How do you hold on to a surface where amides, charged groups and aromatic rings sit side by side? Every polar group a binder covers gives up its water and needs something in return. That is the problem posed by this patch of strands and loops on a (2Fe-2S)-binding protein. The interfaces you'll meet are built by a model, and their effects on binding are computed rather than measured.

Here is the target: MGNFIKAGKSVEFQDGAMKKVPVKGREILVARVEGNYYAADNRCPHMGGDLSLGKLEGTIVTCPRHSSRFDLKDGKLIRWMKGSGLFYTVGKVLKSPRPLPVCNVKVEGDDVLVEI

And here is the starting nanobody, our first working design: QVQLQESGGGLVQAGGSLRLSCAASGGTFSLYTMAWFRQAPGKAREFAAGIRGGSGRTDYEDSVKGRFTISRDNAKNTMYLQMNSLKPEDTAVYYCAAAQFTAAGPLSRPEYFSYWGKGTQVTVSS

Here is the predicted structure of the unmutated complex.
């Protein structure tokens, strides 16, 4: 069981937007979508891209580096990289496809808390 | 603050059915993840079923899968637990729980929930 650590106040987060937040020395991506909060490791598991600089569509985040896509609801891999299957297999796929590590989020009053 | 009120408990014979209700007041119901926990005599409180606020995804403890169905009616601020094929082992006090909580993993930990009802007794006779 991890600890819930304050990531910020609810007013600091906008619906349809995401930002990188330092939490207990880690970079955590926090997104607000339709009033709910989602949190994940900010570094893309593909090649370490900064997800906060990418695109958020619903709960799907797209990494700016190689367009990896993940669902913030559960970290499910949607797309490992943009490209052909051969390119996926040989070239820049030296790392096995994997989900985005996500964190549980709890709201208490106006505090947004992330479980680390 | 959110207040939760359970109803629908009672005495039923094995094989029977009950429908529990949990009426919520306060807060924005559609944002809350909600769950049923149960506590049998002499045992720890355990997760039975949960339903997430945003996605509506449901989770069930293995021993109740296929027999219990959790649902919610956001217009009535009410969560339900339909309990079919009841067994004596289902005898417990059933608690409604709620939190504004987003989880990737199981909802099974009581510490994730901020608000609790007083409980309703379900007794299944053999």
């Amino acid at each position: 069981m991890g600890n819930f650590i304050k990531a910020g106040k609810s007013v600091e987060f906008q619906d349809g937007a995401m930002k990188k937040v330092p939490v207990k020395g880690r970079e955590i991506l926090v997104a607000r979508v339709e009033g709910n909060y989602y949190a994940a490791d900010n570094r893309c598991p593909h090649m370490g891209g900064d997800l906060s600089l990418g695109k958020l569509e619903g709960t799907i985040v797209t990494c700016p580096r190689h367009s990896s896509r993940f669902d913030l609801k559960d970290g499910k891999l949607i797309r490992w990289m943009k490209g052909s299957g051969l390119f996926y297999t040989v070239g820049k796929v030296l790392k096995s496809p994997r989900p985005l590590p996500v964190c549980n989020v709890k709201v208490e009053g106006d505090d947004v808390l992330v479980e680390i | 603050q959110v207040q939760l009120q359970e109803s629908g408990g009672g005495l039923v014979q094995a094989g029977g059915s009950l429908r529990l209700s949990c009426a919520a007041s306060g807060g924005t119901f559609s944002l809350y993840t909600m769950a049923w926990f149960r506590q049998a005599p002499g045992k720890a409180r355990e997760f039975a079923a949960g339903i997430r606020g945003g996605s509506g995804r449901t989770d069930y403890e293995d021993s109740v899968k296929g027999r219990f169905t959790i649902s919610r009616d956001n217009a009535k601020n009410t969560m339900y637990l339909q309990m079919n094929s009841l067994k004596p082992e289902d005898t417990a006090v059933y608690y409604c729980a709620a939190a504004q909580f987003t989880a990737a993993g199981p909802l099974s930990r009581p510490e994730y929930f901020s608000y609790w009802g007083k409980g309703t007794q379900v007794t299944v006779s053999s």

Numbering runs sequentially along each chain, with no antibody scheme. Most starting contacts come from the nanobody's CDR3, whose Q100 and T102 make backbone hydrogen bonds with the target's V107 and V105. Every swap is in the binder.

We begin with F101L in CDR3, where the phenylalanine lies against the target's F4, N104, V105 and K106. Under this variant, interaction is predicted to be strongly favoured. Leucine keeps only K106, while the binder's A103 now meets target N104. Perhaps the smaller side chain lets the loop settle closer. We carry it forward.

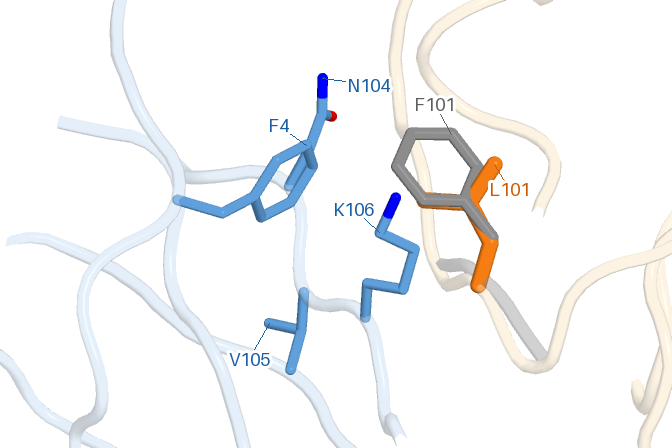
F101L beside target F4, N104, V105 and K106, with the old side chain gray, the new one orange and target residues blue. Here and below, any dashes link polar atoms that lie close in one sampled model; the discussion ignores those that don't recur across predictions.

Next come L101W, A103L and S114V, all in CDR3. L101 rests on target K106, A103 on N104, and S114 grazes K106 and E108. For this trio, predicted binding is far lower. The model finds no reliable placement. Added bulk may crowd the loop, though we can't single out a swap.

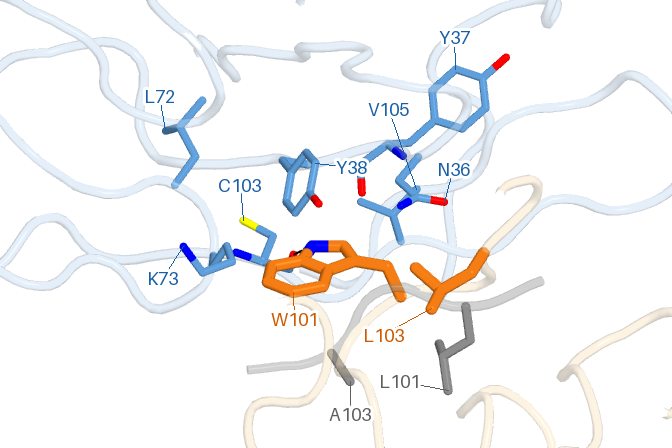
L101W and A103L near target N36, Y37, Y38, C103 and V105.

Over in CDR2, G53E and G54S replace glycines that only brush target N36. With these in place, modelled binding is stronger than for the working design. E53 hydrogen-bonds to target Y38, S54 finds no lasting partner, and the binder's L31 and Q100 gain hydrogen bonds to N36. A carboxylate suits a tyrosine hydroxyl, which may explain the gain, though neither swap is tested alone. We keep both.

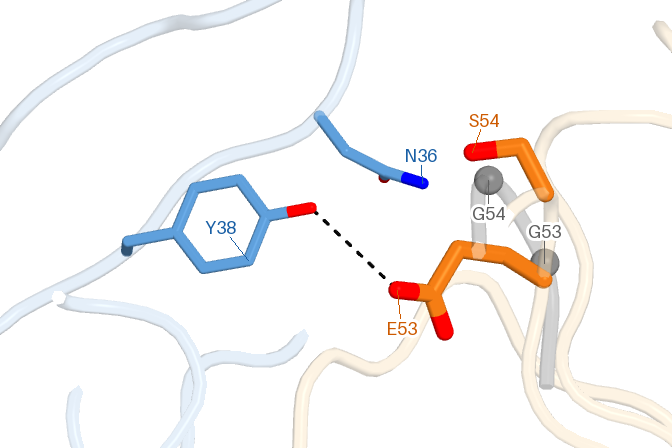
G53E and G54S with target N36 and Y38.

Now take Q100R, S108N and S114D in CDR3. Q100 hydrogen-bonds to target G35, N36 and V107; S108 has no stable partner; S114 skims K106 and E108. This variant's predicted engagement fades sharply. The binder shifts, R100 and N108 hold nothing steadily, and D114 just reaches target K95. The binder's L31 and E53 lose their bonds to N36 and Y38, suggesting a widely disturbed interface.

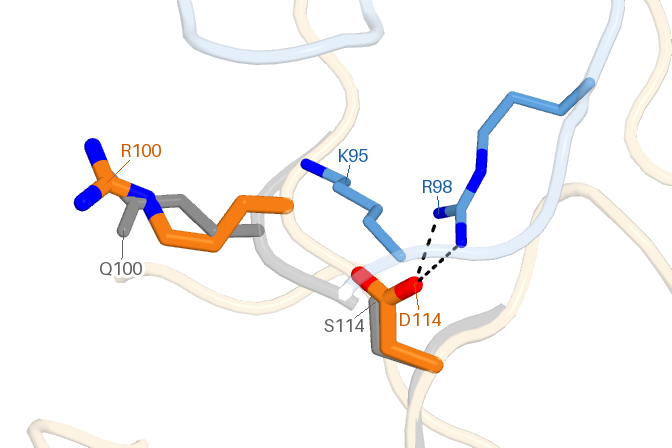
Q100R and S114D with target K95 and R98, the old binder laid onto the new pose.

What about S114D alone, at that same light contact with target K106 and E108? Here's what it does: it greatly lowers predicted affinity. The binder docks differently, with D114 in a salt bridge to target R98. Repulsion from E108 might contribute, and the new ion pair apparently can't replace the original fit.

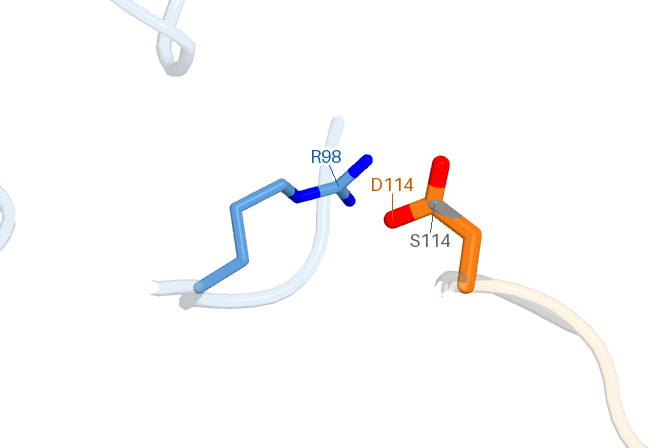
S114D with target R98, the old binder laid onto the new pose.

G105D changes a CDR3 glycine that lightly touches target N104. Under this variant, interaction is expected to be heavily disfavoured. No dependable complex emerges. There may be no room for a side chain, or the loop may need a bend that glycine makes easily.

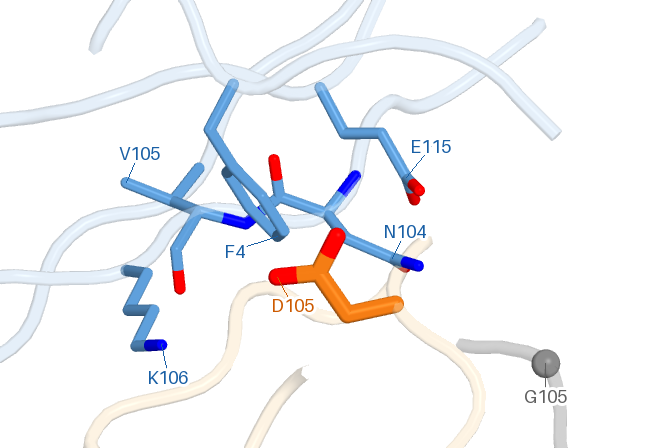
G105D, overlaid on the earlier pose, near target F4, N104, K106 and E115.

Nearby, A103H replaces the alanine resting on target N104. For A103H, computed binding is much lower. Histidine keeps that contact and adds a hydrogen bond, but the binder loses its bonds from Y112 to N104 and from E53 to Y38. The ring plausibly nudges better partners out of line.

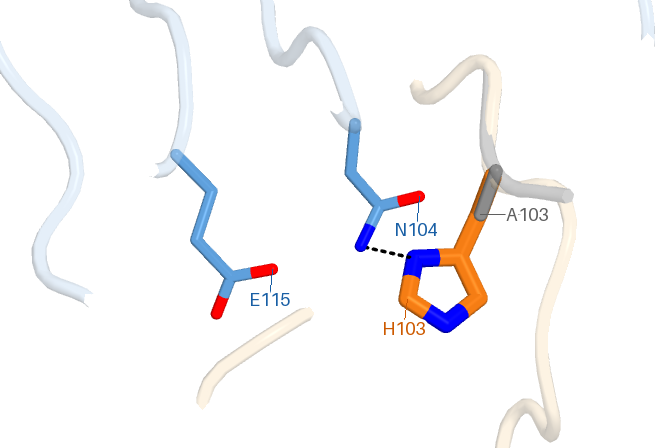
A103H with target N104 and E115.

Then we have A104Y, R109N and S114T in CDR3. A104 touches target D74 and bonds through its backbone to N104, R109 lies on M1, and S114 grazes K106 and E108. With these in place, predicted binding is far weaker than for the working design. The placement becomes uncertain. Tyrosine could be too large, but its effect isn't separable.

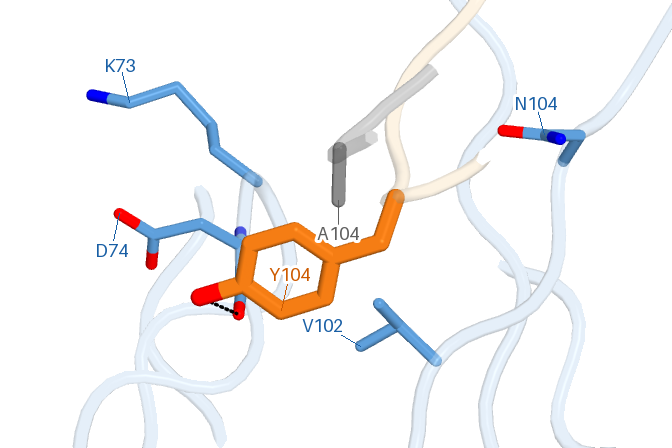
A104Y among target K73, D74, V102 and N104.

Consider G105H with E111G. G105 brushes target N104, and E111, also in CDR3, offers a backbone hydrogen bond to K106. This variant's modelled engagement falls steeply. Nothing docks convincingly. Histidine may crowd the loop, and the new glycine may loosen it.

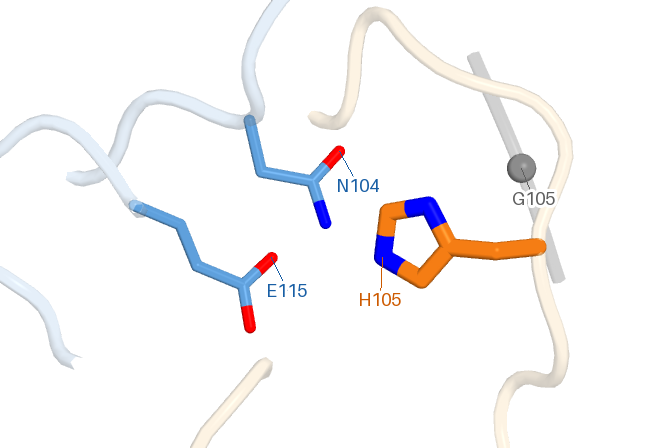
G105H with target N104 and E115.

The next trial combines S54G, A103G and R109P. S54 has no regular partner, A103 rests on target N104, and R109 on M1. Here's what they do: they raise predicted affinity. G54 stays free, G103 skims target K73, C103 and N104, and P109 keeps M1. The backbone bond to N104 passes from the binder's A104 to G105. Glycine may ease the fit while proline steadies the loop, but the credit is shared. This becomes the working design.

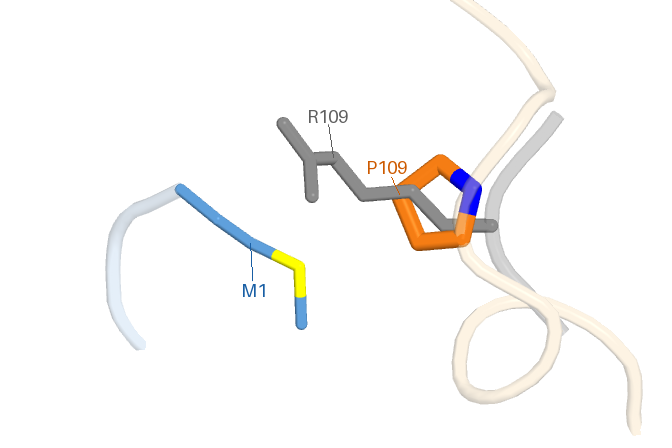
R109P with target M1.

G105I alters the glycine whose backbone now bonds to target N104. Under this variant, interaction is predicted to be strongly disfavoured. Isoleucine leans on N104, and the backbone bond returns to the binder's A104. Since an uncharged side chain also fares poorly, size or backbone shape looks like the constraint.

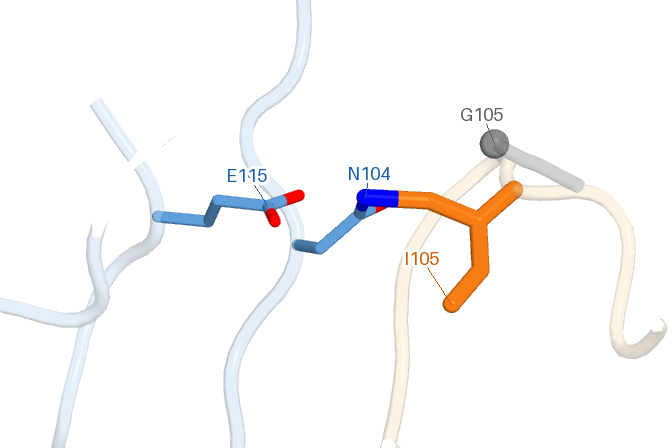
G105I with target N104 and E115.

Now pair L31E with G105E. In CDR1, L31 covers target G35 and N36, its backbone bonding to N36; G105 bonds to N104. For this pair, expected binding is far lower. The model can't settle on an arrangement. Losing the glycine could be enough, so we learn little about L31.

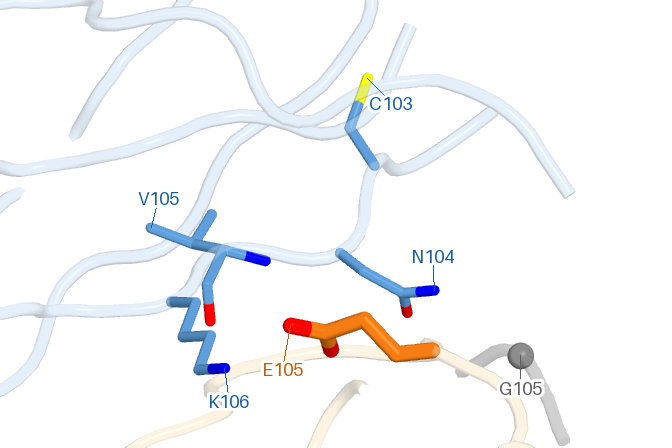
G105E, overlaid on the earlier pose, beside target C103, N104, V105 and K106.

Q100A and F113Q change the glutamine bonded to target G35, N36 and V107, and a CDR3 phenylalanine at the fringe of K106. With both in place, computed binding is much weaker than for the working design. No trustworthy pose results. Alanine can't supply the amide's hydrogen bonds, and F113 may help support the loop.

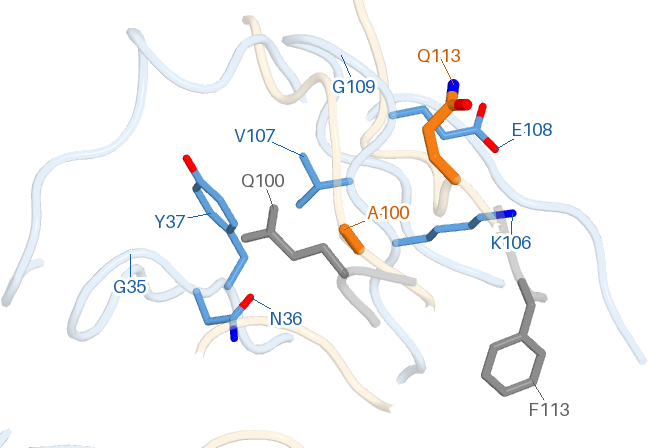
Q100A and F113Q, overlaid on the earlier pose, near target G35, N36, K106 and V107.

Q100K changes just that glutamine, with its links to target G35, N36 and V107. This variant's engagement likely fades in the prediction. Lysine keeps G35 and V107 but loses N36. An amide both donates and accepts hydrogen bonds, whereas lysine's amine only donates, which may be the difference.

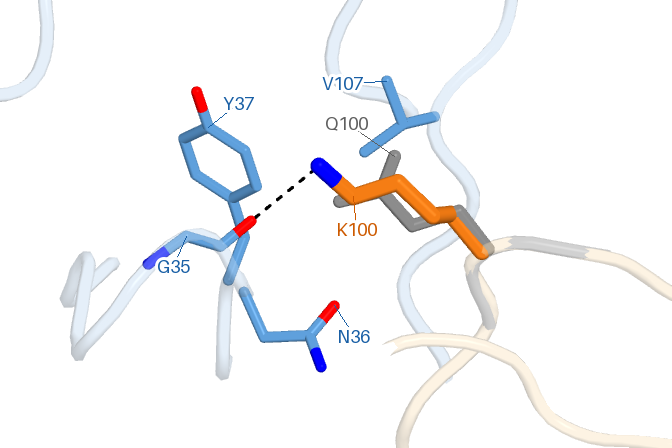
Q100K with target G35, N36, Y37 and V107.

Now add R57K to Q100K. R57, in CDR2, grazes target K73 and D74, while Q100 bonds to G35, N36 and V107. Here's what the pair does: it lowers predicted affinity. K57 has no consistent contact, and K100 again misses N36, which could account for the decline.

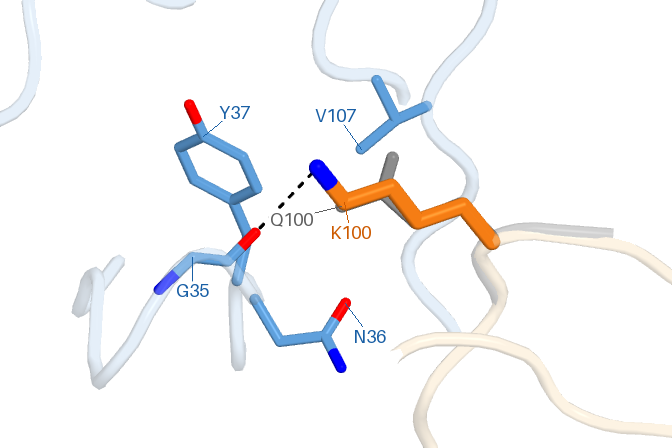
Q100K among target G35, N36, Y37 and V107.

Next are E53Y, T102Y and G103Y. E53 bonds to target Y38. T102 nestles against N36 and Y38 and bonds to the backbones of Y37 and V105. G103 brushes K73, C103 and N104. Under this variant, interaction is expected to be heavily disfavoured. The docking is unresolved, possibly because the rings overfill a snug region.

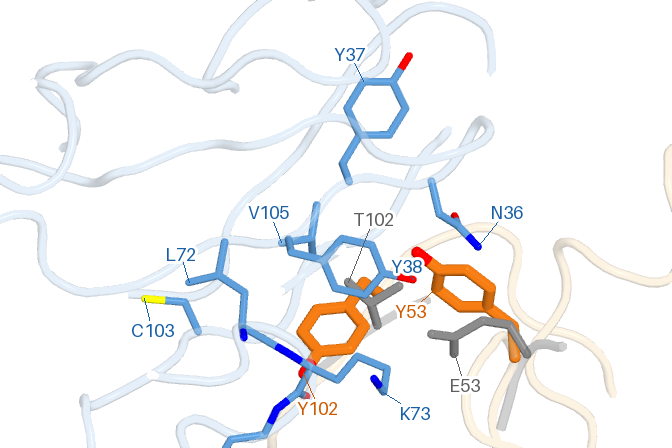
T102Y and E53Y, overlaid on the earlier pose, near target N36, Y37, Y38 and V105.

Take G105N with Y112F. G105 bonds to target N104. Y112, in CDR3, lies against M1, F4 and E115, and hydrogen-bonds to N104, E115 and, through its backbone, K106. For this pair, predicted binding is far lower. No credible placement appears. Losing either the hydroxyl or the glycine could be responsible.

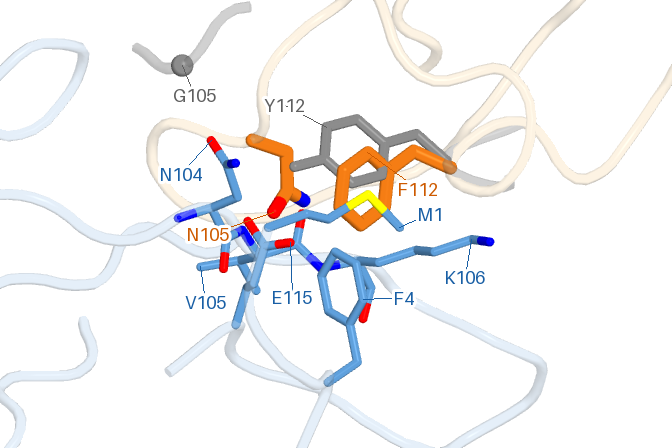
Y112F and G105N, overlaid on the earlier pose, with target M1, F4, N104 and E115.

So the best design carries G53E, F101L, A103G and R109P, with a confidently modelled interface and predicted binding far above the start: QVQLQESGGGLVQAGGSLRLSCAASGGTFSLYTMAWFRQAPGKAREFAAGIREGSGRTDYEDSVKGRFTISRDNAKNTMYLQMNSLKPEDTAVYYCAAAQLTGAGPLSPPEYFSYWGKGTQVTVSS

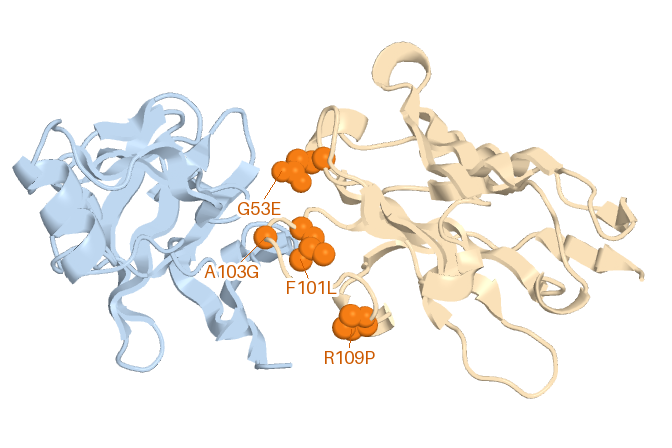
The final complex, target pale blue and binder pale orange, with side chains that differ from the start as orange spheres.

What does this target want? The predictions favour a compact CDR3 bonded to the backbone of target V105 and V107. They favour glutamine at binder position 100, reaching target G35 and N36, and leucine over phenylalanine at 101, against K106. They also favour small residues at 103 and glycine at 105, beside target N104.

The best model adds the binder's T102 against target Y37 and Y38, E53 bonded to Y38, L31 on G35 and N36, A104 on D74, P109 on M1, and Y112 bridging N104 and E115. None of these is tested singly, so hold those preferences more loosely.

The predictions argue against bulk in the middle of CDR3, a positive charge at binder position 100 and aspartate at 114. And they warn against prizing a new hydrogen bond or salt bridge that costs you the contacts already there.